The target is a DUF2007 domain-containing protein from Alphaproteobacteria: MLTIIATTNPVTLSFAEAVLKSEGIESFIMDQHQSLVDGSIGIIPRRICVLNEDYEEAVAALEAAELGHEIYRD

The starting design is an 89-residue minibinder: SSKIKRFEFDIEIDKEKGIVNIKLEVESKKGKKVYLEVEVPLEDALELASLAEKYAIKKFGKDDDDEDLEEIREILQEMIMEVKELKNQ

Backbone model:
Amino acid sequence: MLTIIATTNPVTLSFAEAVLKSEGIESFIMDQHQSLVDGSIGIIPRRICVLNEDYEEAVAALEAAELGHEIYRD
Amino acid sequence: SSKIKRFEFDIEIDKEKGIVNIKLEVESKKGKKVYLEVEVPLEDALELASLAEKYAIKKFGKDDDDEDLEEIREILQEMIMEVKELKNQ
């Protein structure tokens, strides 16, 4: 799996997930709460991941939704 | 004639939790679809509504009939006004 979105903004996260679902692209939100069980709060980005084979289609969908600037860089 | 095959728009608000669920589904007769179902804090609902409007307009706003775009825009602006009224409560 590849990370396509990493954001602390819940609006960006929810909208990006909805856009991918609208295009029929399977997406996975990584459960940050397991990492946060040690007391870290609110500052760790949540991530949306897609299958490697879907990555380029997912990028295109997010760019079409004006989310190109939110796409994970690295 | 309308080029919209299906349209559904719902806002559900849980004031006790401060959460808004927004559902928008639009399908053209040519098979283009916008489907968004998102849940956000009430304080973020206007930003989400604005993003959903831009996405729907971009998805349907090419060389299609301007009357269909105006219908979609009016419905989305009603969504935005409902969110604004809820923030005033």

The site on the target is mostly helical. Pro10, Val11, Ser14, Phe15, Ala18 and Val19 form a largely nonpolar surface, followed by the polar Lys21, Ser22 and Glu23, with Ala64, Ala65 and the loop residue Glu66 nearby. All structures and binding outcomes here come from computation rather than experiment.

Each variant mutates the working design, the best binder so far, and is compared with it. Residues belong to the binder unless identified as the target's.

## Variant 1: Positions 51 and 59

Leu51 to His and Lys59 to Arg alter helix 1 of the starting design, which has no reliable pose from which to read contacts. The variant is predicted to bind more weakly, and its placement is also uncertain.

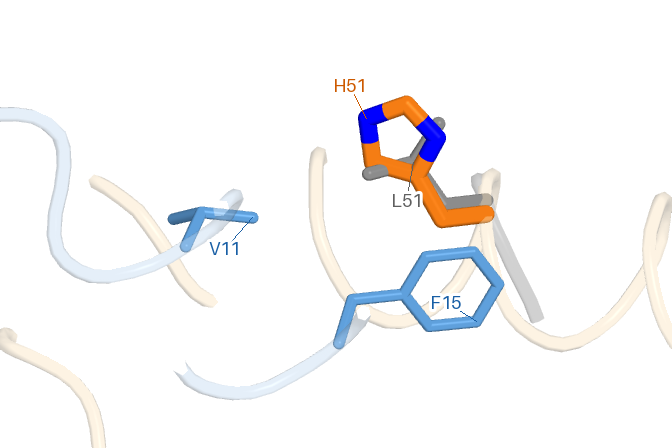
Leu51 to His with target Val11 and Phe15, showing the old side chain in gray, the new in orange and target residues in blue. Here and below, any dashes link polar atoms that lie close in one sampled model; the text goes by what most predictions agree on, which may be fewer bonds.

## Variant 2: Positions 47, 48 and 55

Glu47 to Tyr, Leu48 to Phe and Tyr55 to Asp redistribute rings and charge along helix 1. The combination comes out behind in the prediction, with no dependable model to explain why.

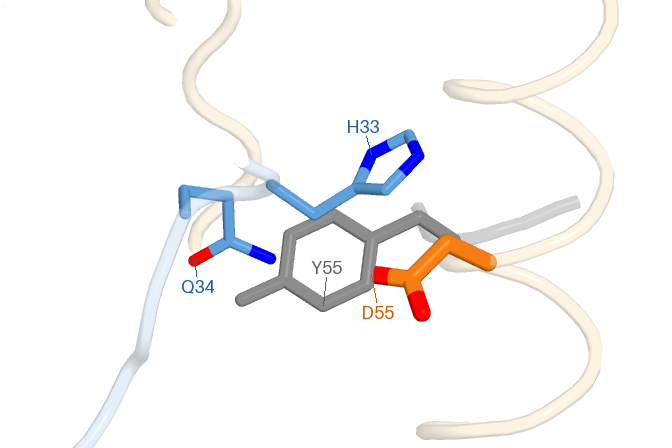
Tyr55 to Asp, with target His33 and Gln34.

## Variant 3: Positions 36 and 38

In strand 3, Leu36 to Tyr and Val38 to Asp replace two aliphatic side chains. This binder is predicted to bind more weakly and still has no clear pose. Aspartate's poor fit to strands may contribute.

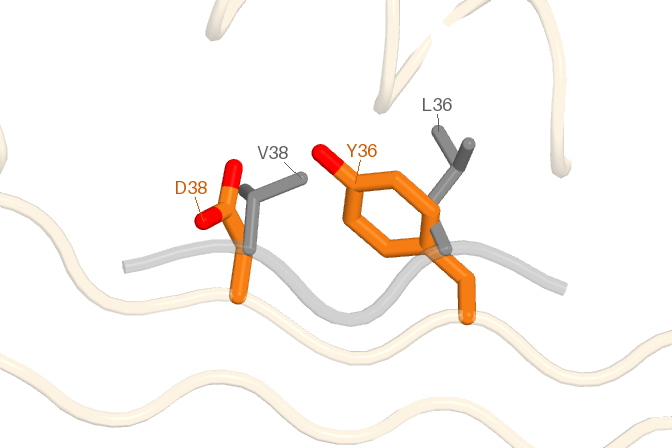
Leu36 to Tyr and Val38 to Asp in the binder.

## Variant 4: Positions 40, 54 and 76

Val40 to Ile in strand 3, Lys54 to Arg in helix 1 and Leu76 to Met in helix 2 are all conservative mutations. Together they come out far ahead in the prediction, and all three enter the working design.

The binder now has a defined pose. Ile40 rests against target Val11, Arg54 forms a salt bridge with target Glu66, and Met76 makes no lasting contact. Extra nonpolar bulk and a longer positive side chain may anchor separate parts of the site, although no single mutation can be credited.

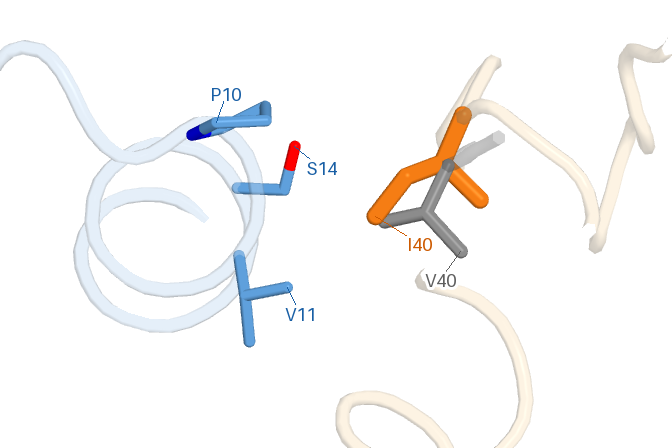
Val40 to Ile, with target Pro10, Val11 and Ser14.

## Variant 5: Positions 36 and 48

Leu36 to Tyr changes a residue that grazes target Ala18, and Leu48 to Tyr one that lies against target Ser14 and Phe15. The pair comes out far behind in the prediction. The pose becomes uncertain, perhaps because the rings crowd spaces suited to leucine.

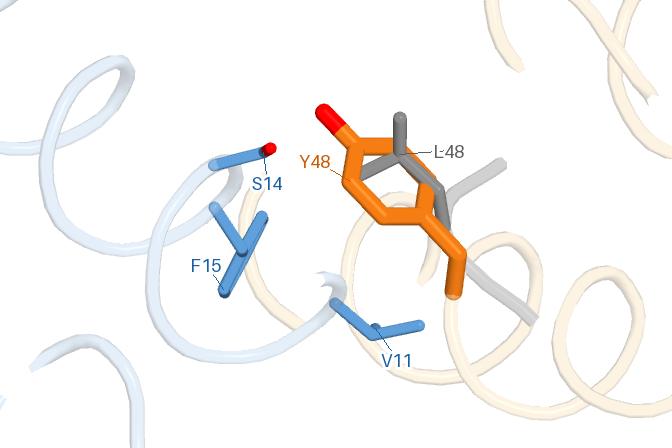
Leu48 to Tyr, with target Val11, Ser14 and Phe15.

## Variant 6: Positions 36 and 51

Leu36 to Gly removes the side chain near target Ala18, while Leu51 to Met alters a contact with target Phe15. The variant is predicted to bind much more weakly and cannot be placed reliably. Glycine may loosen the strand, and flexible methionine may fit the ring less snugly.

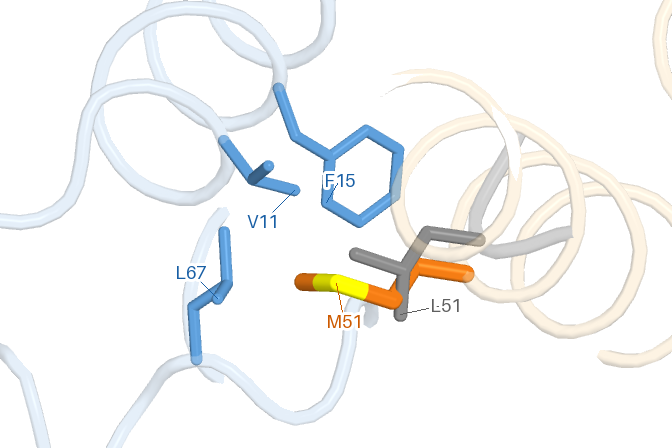
Leu51 to Met, with target Val11, Phe15 and Leu67.

## Variant 7: Positions 51 and 55

Leu51 to Ile and Tyr55 to Phe change two neighbors of target Phe15. Tyr55 also touches target Val19, Ser22 and Ala65 and hydrogen bonds to target Glu23. In the prediction, this variant falls far behind, without a settled pose. Phenylalanine lacks the hydroxyl for that bond, and isoleucine branches closer to the backbone; either could matter.

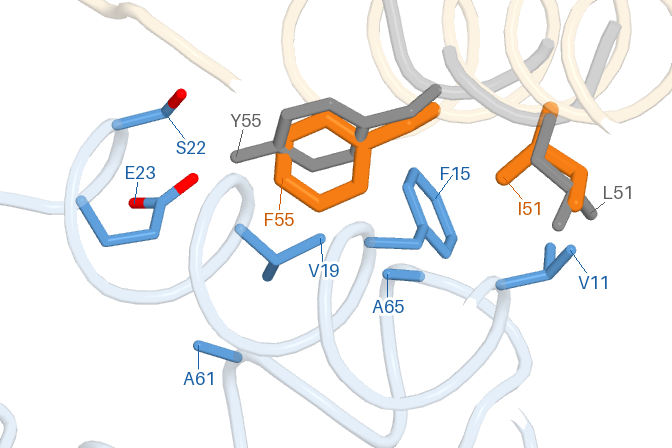
Tyr55 to Phe and Leu51 to Ile, with target residues including Phe15, Val19 and Glu23.

## Variant 8: Positions 36 and 59

Leu36 to Ile, beside target Ala18, accompanies Lys59 to Ser. The lysine forms a salt bridge with target Glu23 and a hydrogen bond to the backbone of target Ser22. The resulting binder is predicted to bind more weakly.

Ile36 packs against target Ala18, but Ser59 makes no steady contact. Elsewhere, Leu48 shifts from target Phe15 to Val11, and packing on target Lys21 and Ser22 diminishes. Losing lysine's reach and charge plausibly outweighs the new packing.

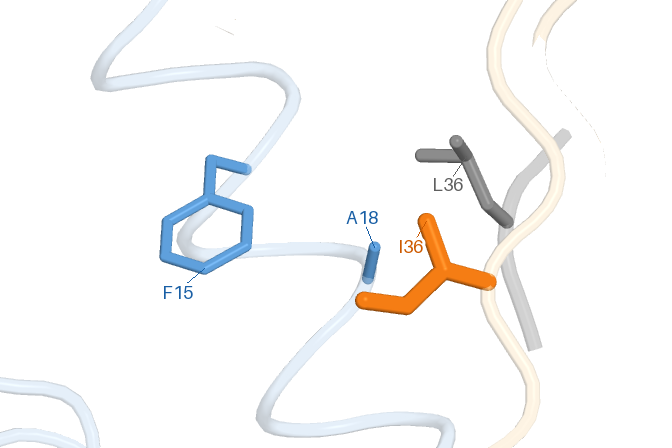
Leu36 to Ile, with target Phe15 and Ala18.

## Variant 9: Positions 51 and 58

Leu51 to Val shortens a side chain on target Phe15, and Lys58 to Arg replaces one that hydrogen bonds to the backbone of target Ala64. The prediction puts the pair far behind, with no trustworthy pose. Valine may reach the ring poorly, and it favors helices less than leucine does.

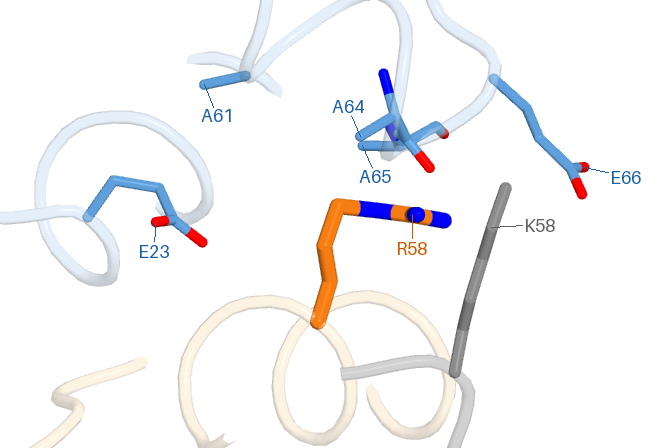
Lys58 to Arg, with target residues including Ala64, Ala65 and Glu66.

## Variant 10: Positions 35 and 78

Tyr35 to Arg in strand 3 is paired with Glu78 to Ile in helix 2, outside the interface. Tyr35 leans on target Lys21 and makes a backbone hydrogen bond to target Ser22. The variant is predicted to bind much more weakly.

Arg35 keeps the backbone bond but loses the packing, and Lys59 loses its bond to target Ser22. A ring probably suits the hydrocarbon stem of target Lys21 better than another positive charge does.

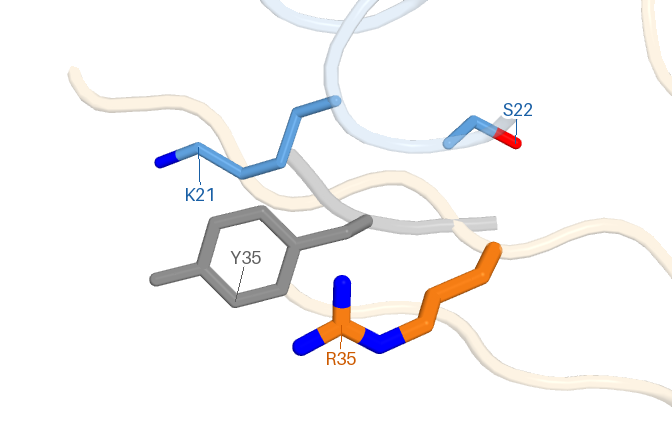
Tyr35 to Arg, with target Lys21 and Ser22.

## Variant 11: Positions 34, 35 and 54

Val34 to Leu and Tyr35 to Phe alter the strand beside target Lys21 and Ser22, while Arg54 to Glu reverses the charge paired with target Glu66. These mutations come out behind in the prediction.

The salt bridge disappears, Leu34 and Phe35 only brush target Ser22, and Leu48, Tyr55 and Lys59 also lose contacts. Charge repulsion and a shifted strand are both plausible causes.

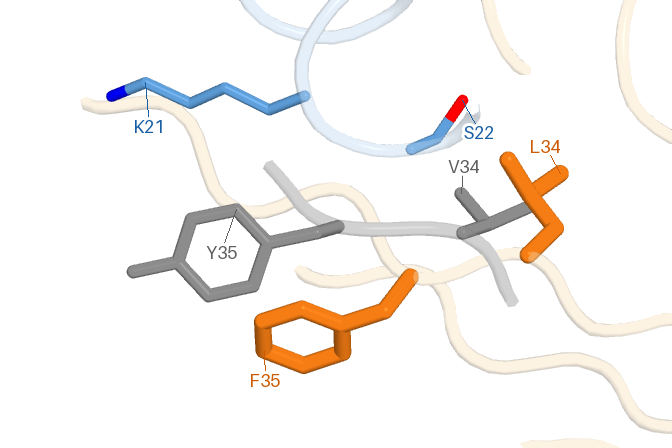
Tyr35 to Phe and Val34 to Leu, with target Lys21 and Ser22.

## Variant 12: Positions 35, 55 and 59

Tyr35 to Gln, Tyr55 to Pro and Lys59 to Arg change residues that together hold target Lys21, Ser22 and Glu23. The binder is predicted to bind far more weakly, and its position becomes unclear. Proline is a likely contributor, since it removes a broadly packed ring and tends to break helices.

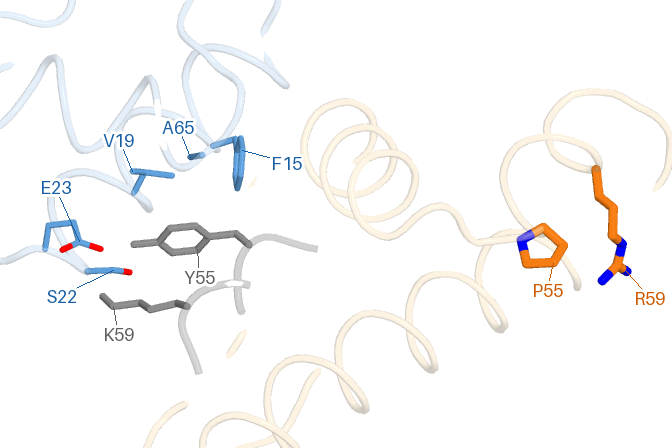
Tyr55 to Pro and Lys59 to Arg, with target Phe15, Val19, Ser22, Glu23 and Ala65.

## Variant 13: Positions 33, 44 and 51

Lys33 to Val changes a strand residue that skims target Ser22. In helix 1, Asp44 to Ile and Leu51 to Tyr alter contacts with target Val11 and Phe15, respectively. The set lands far behind in the prediction and lacks a reliable pose. Tyrosine may be too large here, though its effect is not isolated.

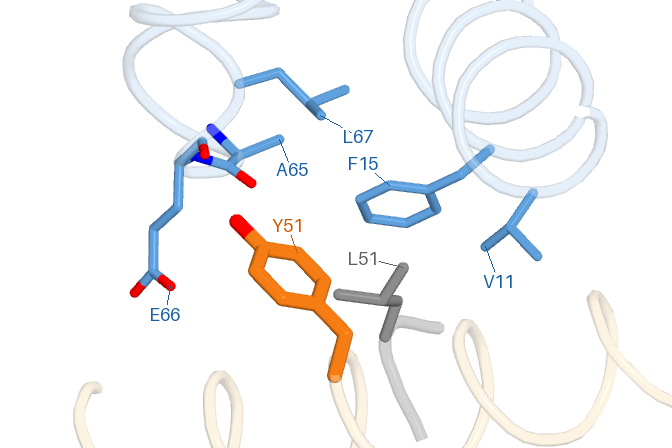
Leu51 to Tyr, with target Val11, Phe15, Ala65, Glu66 and Leu67.

## Variant 14: Positions 52 and 78

Ala52 to Phe enlarges a helix 1 residue that only just reaches target Phe15, and Glu78 to Ala trims one outside the interface. The variant is predicted to bind much more tightly, and both mutations join the working design.

Phe52 packs against target Phe15 and Ala18, while Ala78 has no steady contact. The ring probably fills a nonpolar gap left by alanine, although a contribution from Ala78 cannot be excluded.

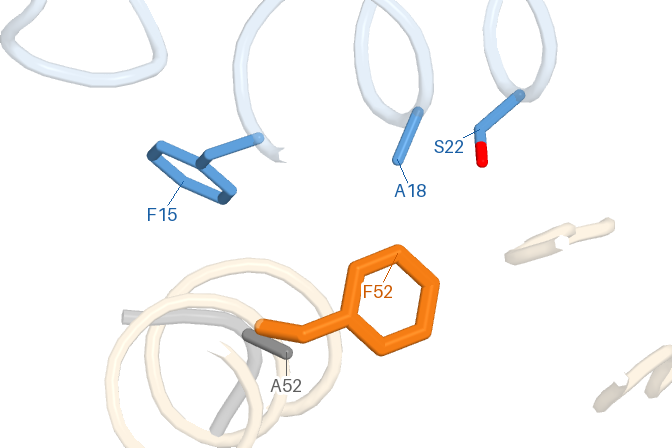
Ala52 to Phe, with target Phe15, Ala18 and Ser22.

## Variant 15: Positions 35 and 47

Tyr35 to Arg again replaces the ring on target Lys21, now with Glu47 to Gln at a contact with target Val11. The variant comes out far behind in the prediction.

Gln47 retains its contact, whereas Arg35 keeps only the backbone bond, and Tyr55 and Lys59 lose their hold on target Ser22. The resemblance to variant 10 points toward position 35.

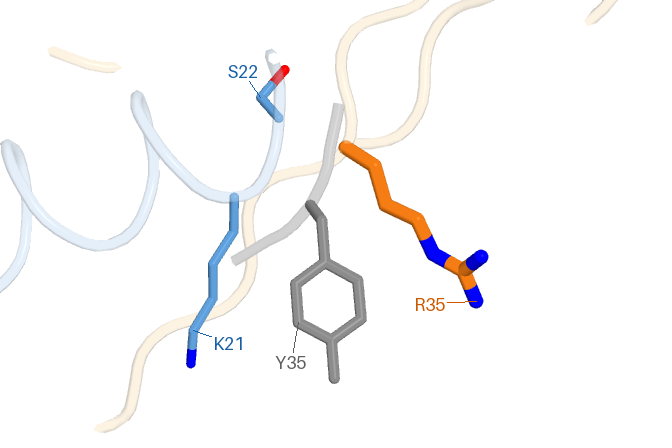
Tyr35 to Arg, beside target Lys21 and Ser22.

## Variant 16: Positions 47 and 55

Glu47 to Gln, at target Val11, is combined with Tyr55 to His, which changes the ring spanning target Phe15, Val19 and Glu23. This pair is predicted to bind much more weakly, and no clear pose emerges. Smaller and more polar, histidine may be unable to provide both the packing and the hydrogen bond.

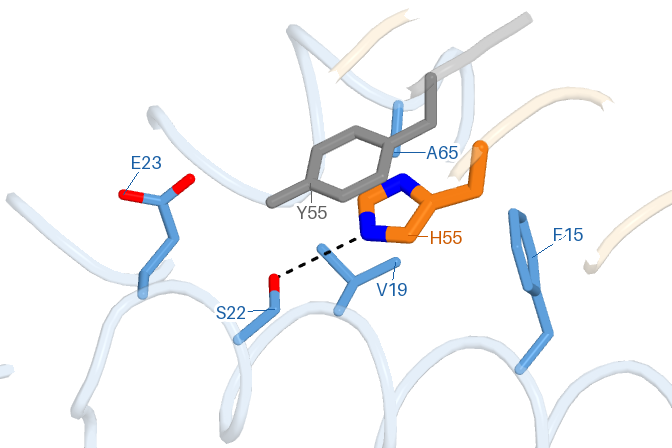
Tyr55 to His, with target Phe15, Val19, Ser22, Glu23 and Ala65.

## Variant 17: Positions 46, 58 and 80

Leu46 to Glu and Ile80 to Val change helical residues without steady target contacts, while Lys58 to Arg changes the partner of target Ala64. Predicted binding is about the same, and the working design stays.

Arg58 preserves the hydrogen bond and adds packing and a salt bridge with target Glu66. These bring no evident net gain, possibly because pairing exposed charges costs them favorable interactions with water.

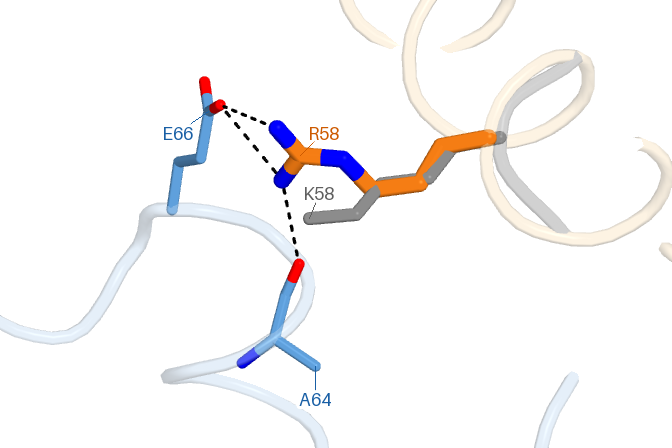
Lys58 to Arg, with target Ala64 and Glu66.

## Variant 18: Positions 34 and 58

Val34 to Leu enlarges a residue that now packs against target Ser22, alongside Lys58 to Arg at target Ala64. The prediction places this variant far behind.

Arg58 makes the same contacts as in variant 17, but Leu34 only grazes target Ser22, and Tyr35 loses both its packing and its backbone bond. Leucine is therefore the likelier cause, perhaps by displacing the strand.

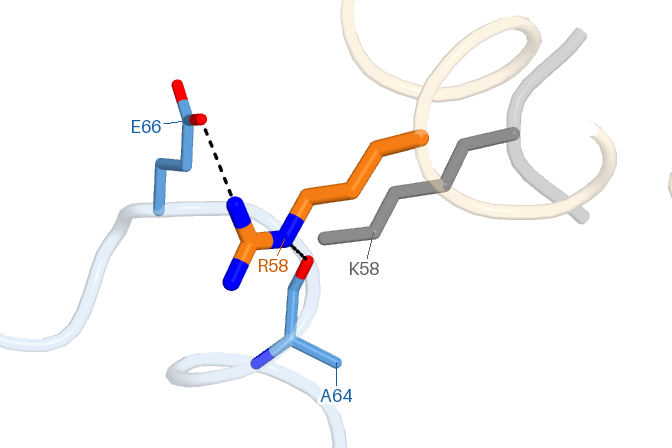
Lys58 to Arg, beside target Ala64 and Glu66.

## Variant 19: Positions 7 and 58

Phe7 to Val changes a strand 1 residue outside the interface, and Lys58 to Arg again replaces the lysine bonded to target Ala64. The variant comes out roughly level in the prediction, and neither mutation is kept. Arg58 trades that bond for a salt bridge with target Glu66, apparently an even exchange.

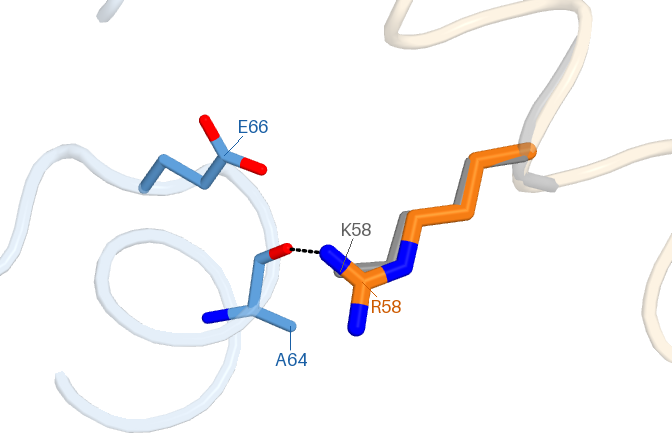
Lys58 to Arg, shown with target Ala64 and Glu66.

## The final design

Variant 14 is the best overall, carrying Val40 to Ile, Ala52 to Phe, Lys54 to Arg, Leu76 to Met and Glu78 to Ala. It has a confidently modelled interface and is predicted to bind much more tightly than the starting design.

Its sequence is: SSKIKRFEFDIEIDKEKGIVNIKLEVESKKGKKVYLEVEIPLEDALELASLFERYAIKKFGKDDDDEDLEEIREIMQAMIMEVKELKNQ

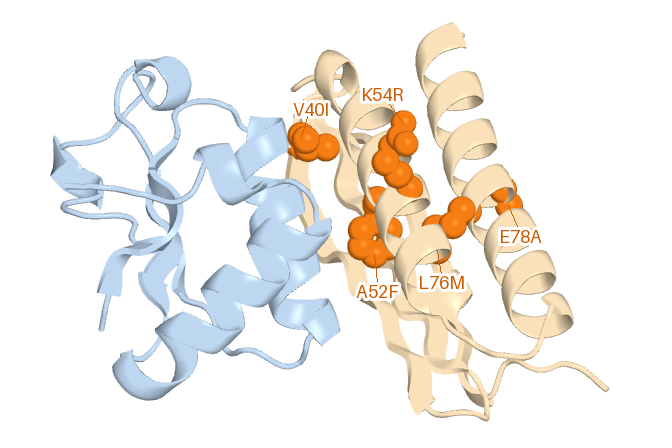
The final complex, with the target in pale blue, the binder in pale orange and side chains that differ from the start as orange spheres.

## What this target wants from a binder

The predictions favor closely fitted nonpolar side chains around target Phe15, supplied by Leu48, Leu51, Phe52 and Tyr55 on one face of helix 1. Tyrosine seems to suit position 55 because it also hydrogen bonds to target Glu23. Nearby, Ile40, Asp44 and Glu47 cover target Val11, and Val38 meets target Ser14.

At the polar end of the site, they favor a compact Val34 against target Ser22, Tyr35 along target Lys21, and a long, positive Lys59 for target Glu23. Positive residues also appear suitable near target Ala64 and Glu66, with arginine at position 54 and either lysine or arginine at 58.

The predictions disfavor variants that replace Leu51, Tyr35 or Tyr55, enlarge Val34, put a ring at position 48, or remove the positive charge at 54 or 59. Because every variant combines mutations, these preferences are inferences, firmest where the same pattern recurs with different partners.